Side-chain changes in a minibinder against a DUF503 protein

The target is a DUF503 domain-containing protein from Thermotogota. Its site lies mainly on beta strands, with a few loop residues, and faces a 65-residue binder of three helices. Every structure here is computed, and every binding outcome is inferred from those structures, not measured.

Target sequence: MNIGVVNLRVRLFGVRSLKEKRGILRRLMNDLRKKYNISISEVGAHDSKNFFEIGIAMVNTDKAFIEKVFDAIIDYLELYPGMEVEEAEREVW

Starting binder: SEDSSPEEREMADAFAKAFREARVRLRARMGGGPSREEIKREFLEVLAASNPEIGEIAEEIVESS

The predicted pose of the binder on its target:
Amino acid sequence: MNIGVVNLRVRLFGVRSLKEKRGILRRLMNDLRKKYNISISEVGAHDSKNFFEIGIAMVNTDKAFIEKVFDAIIDYLELYPGMEVEEAEREVW
Amino acid sequence: SEDSSPEEREMADAFAKAFREARVRLRARMGGGPSREEIKREFLEVLAASNPEIGEIAEEIVESS
Repeated sequence: MNIGVVNLRVRLFGVRSLKEKRGILRRLMNDLRKKYNISISEVGAHDSKNFFEIGIAMVNTDKAFIEKVFDAIIDYLELYPGMEVEEAEREVW
Repeated sequence: SEDSSPEEREMADAFAKAFREARVRLRARMGGGPSREEIKREFLEVLAASNPEIGEIAEEIVESS
């Protein structure tokens, strides 16, 4: 059994208000929860319309599978229009 | 039938938050460049302080892998 954790700091472009950011982030997190067996929550930059920080956790018997899931999530965010992943810190134990 | 149980969601949420807190503490203390083992130890320490039962589960998981 392994614990995977990742923190992402993401820059947002073209967002005009905190309300708009929170709507985008809520939809993003809901979509990722539906697609992957993960926990995901906002963990920083709560009052910024230009950034968000998310924490993701996953437990699985297969370390390589956890790494694949985290890679897929990061790739998705990097291809998402109006987003840029600035920092990604991750561990699998 | 739906998402994870409330207990599983609480545990995973605690893991994500503890990891962020561990990274913040290590940056303040070390300036950067902590080893994977130092990050793991800090993560477990943060969990133990915030939720001892979840910390015990995490330690058992990490030691079993």

Each round alters the incumbent, the best design so far, and is compared with it.

Round 1 changes F to I at position 19, in the binder's first helix. The prediction, in summary, is a setback. F19 lies against target V5, V6, N7, E89, R90, E91 and W93, whereas isoleucine reaches only V5. Hydrophobicity alone apparently cannot replace a ring broad enough to span these strands.

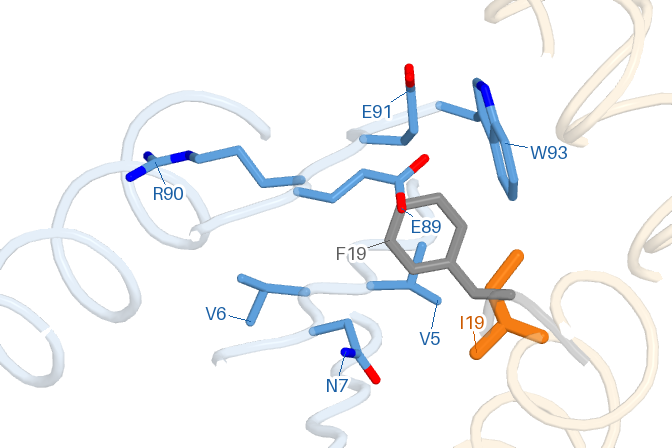
F (gray) to I (orange) at position 19, with target residues including V5, N7 and W93 in blue. Only one of the repeated predictions is pictured each time, with dashes for its possible hydrogen bonds; the description keeps to bonds found in a majority of the models.

Round 2 tries F to R at position 19. As long as arginine is included, the binder is expected to fall far behind the incumbent. No reliable bound arrangement emerges, perhaps because a flexible, charged chain fills the ring's place poorly.

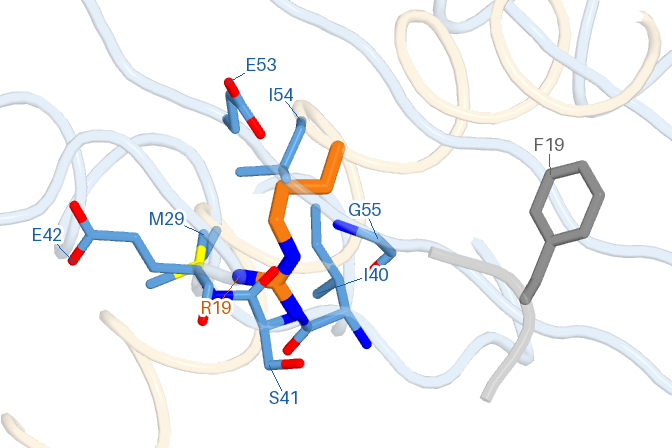
F to R at position 19, overlaid on the earlier pose, with target S41, E42 and E53.

Round 3 changes F to S at position 19. This variant is predicted to lose much affinity. Serine touches target V5 and hydrogen-bonds to N7, but that seems poor compensation for the ring's wide coverage. The binder keeps F19.

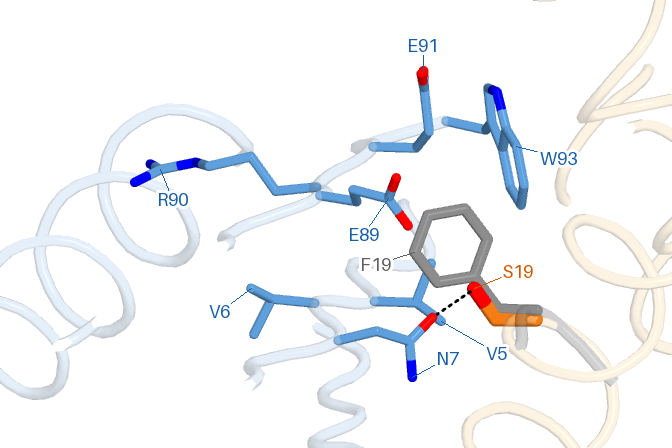
F to S at position 19, with target V5, N7 and E91.

Round 4 changes F to D at position 43, in the second helix. The computed verdict is a large setback. F43 rests on target I3 and W93, and the variant cannot be placed with confidence. A short carboxylate is probably costly to bury against these nonpolar side chains.

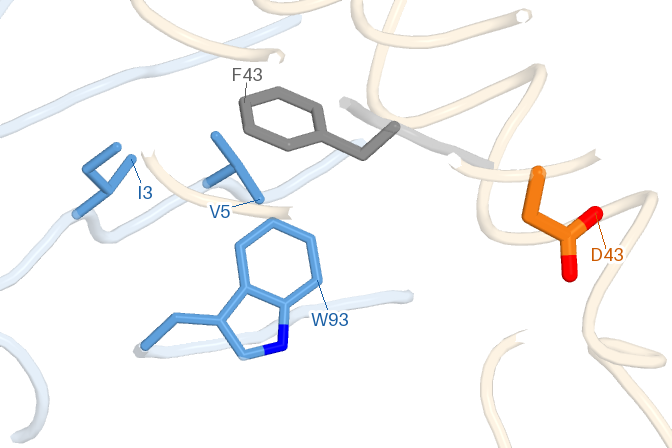
F to D at position 43, overlaid on the earlier pose, with target I3, V5 and W93.

Round 5 changes R to I at position 23, in the first helix. With it included, the binder is predicted to outbind the incumbent, and the change is carried forward. A salt bridge to target E89 gives way to packing on the same residue, plausibly along its carbon stem. Binder R9 also leaves the like-charged target R33, which may contribute.

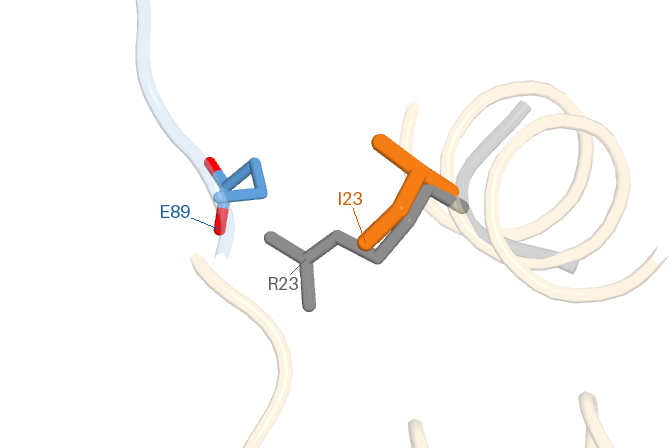
R to I at position 23, with target E89.

Round 6 changes A to L at position 58, in the third helix. The variant is expected to bind far more weakly. Alanine only grazes target I3, and leucine yields no dependable pose, so there may be little room for a larger group.

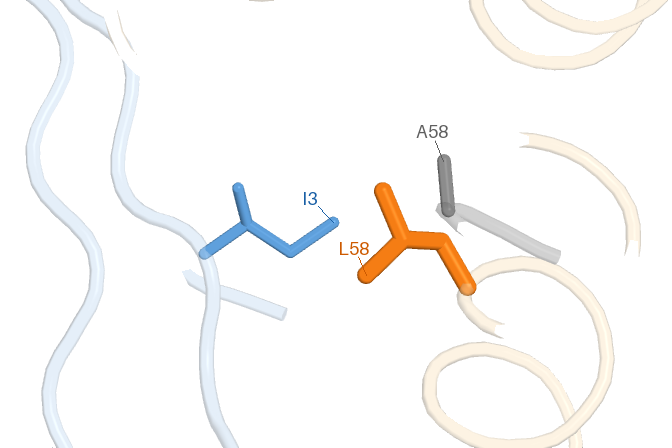
A to L at position 58, with target I3.

Round 7 pairs I to F at position 23 with S to I at position 65, the binder's C terminus. Together they make a large predicted setback. Phenylalanine still meets target E89, but isoleucine forfeits serine's hydrogen bond to the target W93 backbone. Either that loss or the bulkier ring could be responsible.

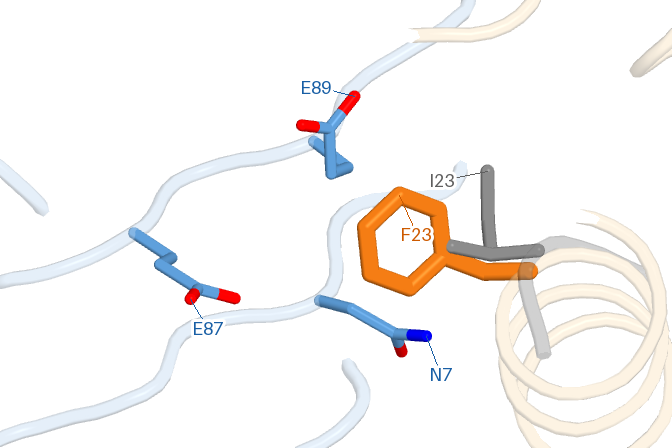
I to F at position 23, with target N7, E87 and E89.

Round 8 combines R to H at position 20 and I to R at position 23, both in the first helix. With both present, predicted binding closely tracks the incumbent, which stays. Histidine gives up a salt bridge to target E53 and hydrogen-bonds to the V43 backbone, while arginine restores the bridge to target E89. Since R23 fared worse than I23 earlier, histidine may be offsetting the reversion.

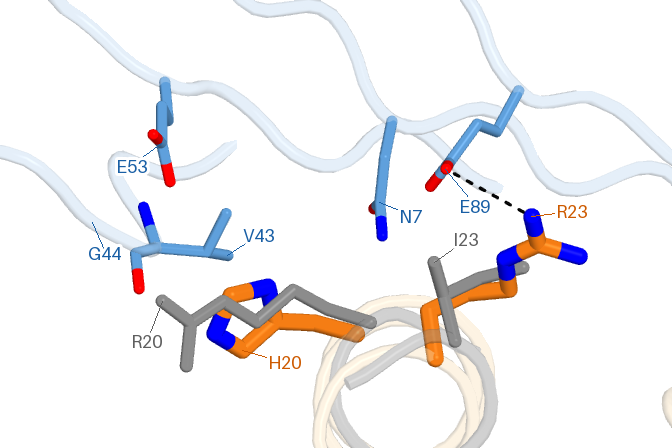
R to H at position 20 and I to R at position 23, with target V43, E53 and E89.

Round 9 changes A to S at position 58. The variant's modelled affinity drops steeply. The light touch on target I3 disappears and the binder sits differently. Alongside the leucine result, this suggests that the position needs to be both small and nonpolar.

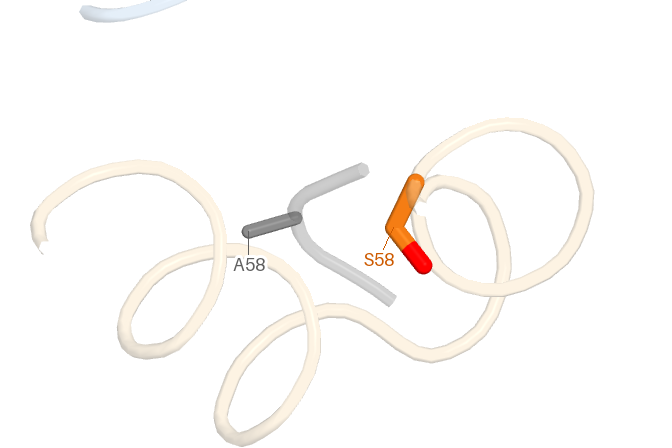
A to S at position 58, with the old binder overlaid on the new pose and no target residue near enough to draw.

Round 10 joins A to H at position 12, in the first helix, with A to I at position 58. The prediction amounts to a large setback. The alanines sit against target A57 and I3 respectively, and their replacement leaves no trustworthy pose. Crowding is plausible at either site.

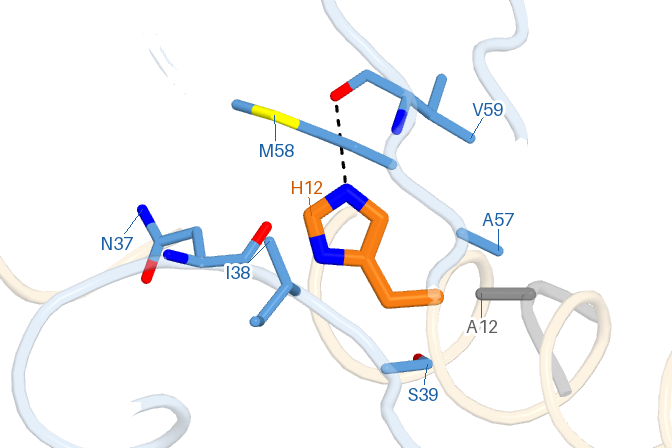
A to H at position 12, with target S39, A57 and V59.

Round 11 changes R to M at position 36, in the second helix. While it carries methionine, the binder is expected to underperform the incumbent badly. The salt bridge to target E91 is lost, and in an altered pose methionine lies against target V5, E89, E91 and W93. Wider contact does not appear to replace the charge pair.

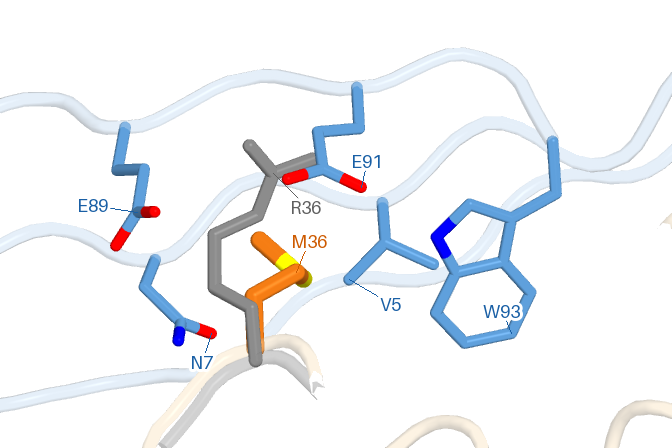
R to M at position 36, with the old binder overlaid on the new pose, beside target V5, E89, E91 and W93.

Round 12 changes R to H at position 20 alone. This variant is predicted to gain affinity and becomes the incumbent. Histidine surrenders the bridge to target E53, but keeps the packing on N7 and V43 and hydrogen-bonds to N7 and the V43 backbone. A compact polar ring seems to suit this spot better than a long charged chain.

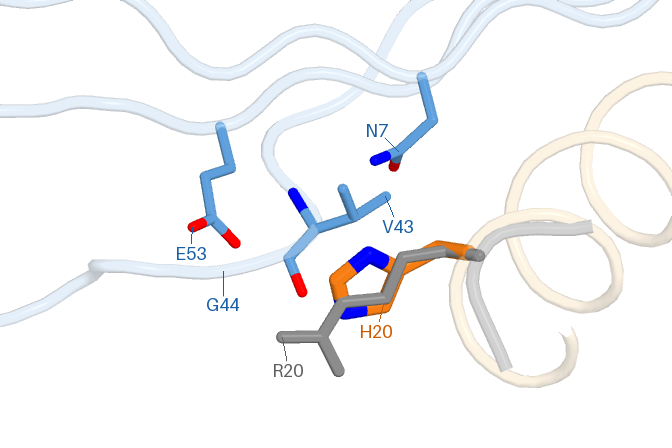
R to H at position 20, with target N7, V43 and E53.

Round 13 changes P to Y at position 34, in a loop, and S to N at position 65. The computed result is an improvement, and both are kept. Proline has no steady contact, whereas tyrosine hydrogen-bonds to target E89. Asparagine retains the bond to the target W93 backbone, packs against that residue, and adds bonds to target N2 and the M1 backbone. Either longer polar side chain may account for the gain.

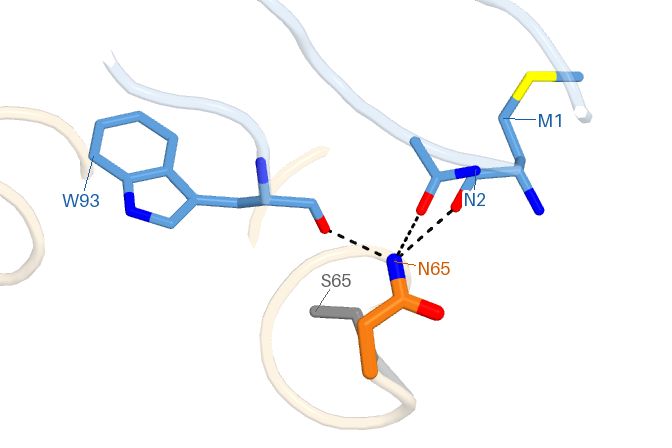
S to N at position 65, with target M1, N2 and W93.

Round 14 changes F to S at position 15, in the first helix, and K to A at position 40, in the second. As long as both are included, predicted binding trails the incumbent by far. F15 covers target I3 and V59, and K40 leans on target W93. Shortening both presumably strips away nonpolar contact, and no convincing pose remains.

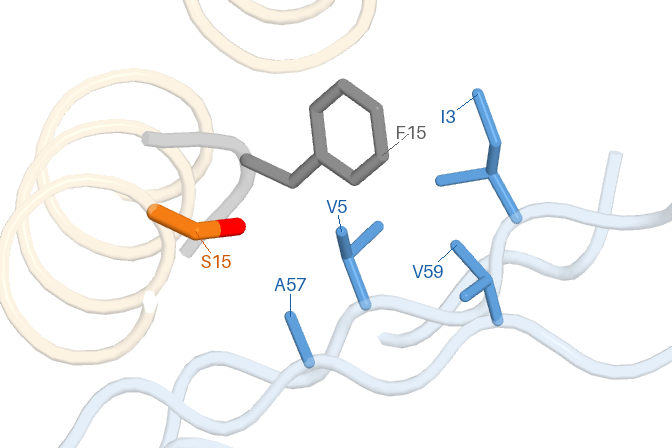
F to S at position 15, overlaid on the earlier pose, with target I3 and V59.

Round 15 combines F to H at position 15 with H to F at position 20. The variant is expected to lose much affinity, and its placement is uncertain. The exchange would bring a polar ring to target I3 and V59 and remove histidine's hydrogen bonding near target N7 and V43. The two effects cannot be separated.

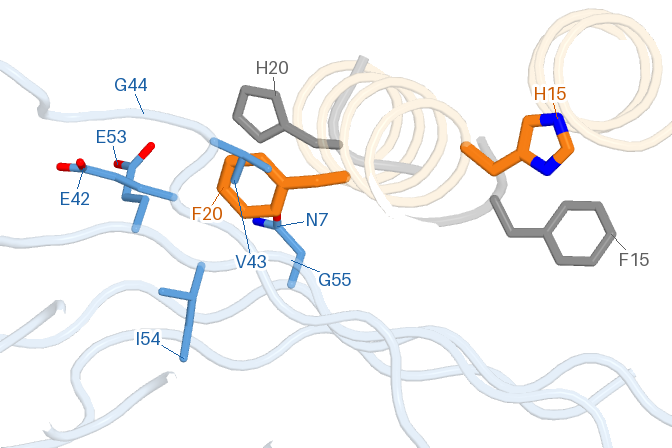
H to F at position 20 and F to H at position 15, overlaid on the earlier pose, with target N7, V43 and E53.

Round 16 changes only F to N at position 15. In sum, it is a large predicted setback, with no reliable pose. Replacing this phenylalanine is thus damaging on its own, probably because a small amide covers target I3 and V59 poorly.

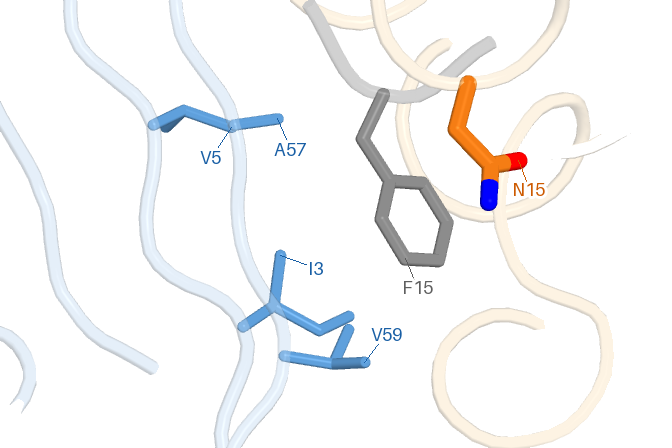
F to N at position 15, overlaid on the earlier pose, with target I3 and V59.

Round 17 changes F to I at position 15. With isoleucine in place, modelled binding falls well short of the incumbent's. The side chain keeps target I3 but trades V59 for A57, while binder A16 loses target G55 and I56, and binder F19 loses target R90. The ring's shape may help seat the whole helix.

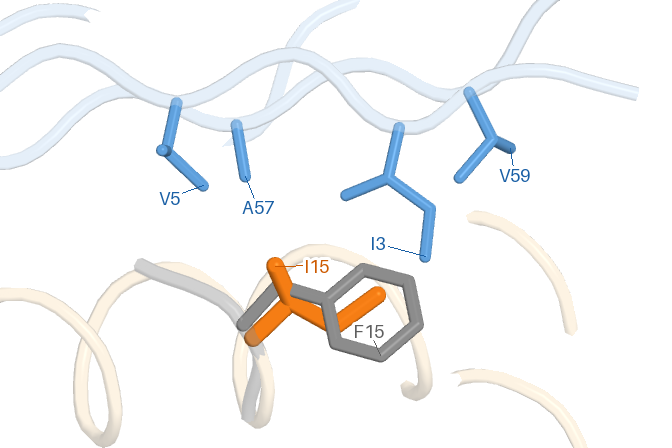
F to I at position 15, with target I3, A57 and V59.

Round 18 changes R to N at position 36. The variant is predicted to lose a great deal of affinity. Asparagine still touches target E91 but cannot form the salt bridge, and binder D13 loses its hydrogen bond to target S39. As with methionine, the missing charge is a likely cause.

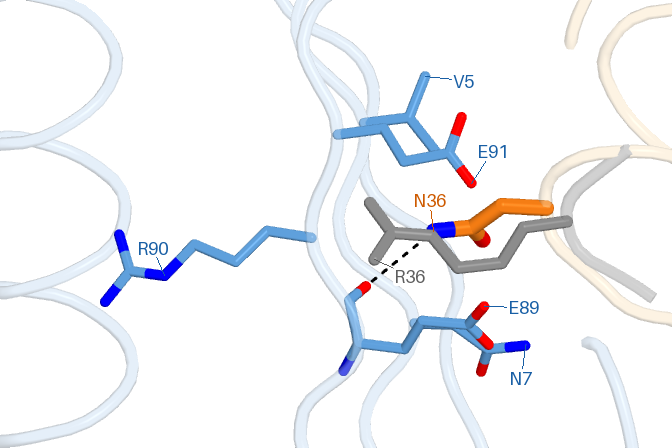
R to N at position 36, with the old binder overlaid on the new pose, beside target E89, R90 and E91.

The best design carries R to H at position 20, R to I at position 23, P to Y at position 34 and S to N at position 65. It is predicted to bind far better than the starting binder, through a confidently modelled interface.

Final binder: SEDSSPEEREMADAFAKAFHEAIVRLRARMGGGYSREEIKREFLEVLAASNPEIGEIAEEIVESN

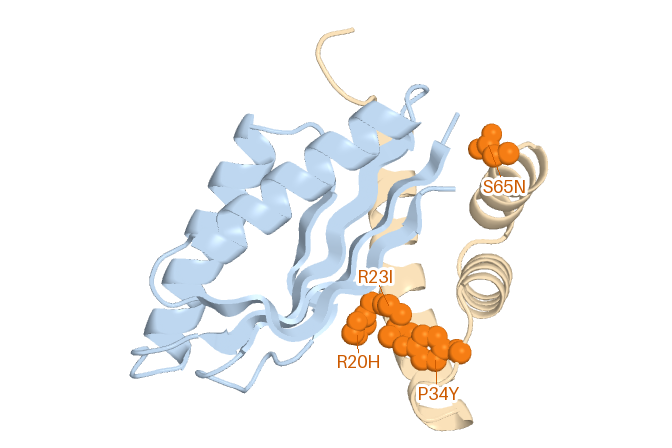
The final complex, with the target in pale blue, the binder in pale orange and the changed side chains as orange spheres.

The predictions favor a binder built around phenylalanines: F15 on target I3 and V59, F19 across the strands bearing target V5 and E91, and F43 on target W93. Around them, they favor arginine at position 36 to pair with target E91, histidine at 20 to hydrogen-bond with target N7 and V43, and isoleucine at 23 against target E89. Tyrosine at 34 and asparagine at 65 add hydrogen bonds, though they are supported only as a pair. Salt bridges are best judged individually, since those at binder positions 20 and 23 appear dispensable. The changes to avoid, by these predictions, are removing the charge at 36, making A58 larger or polar, and exchanging the interface phenylalanines for smaller or charged residues.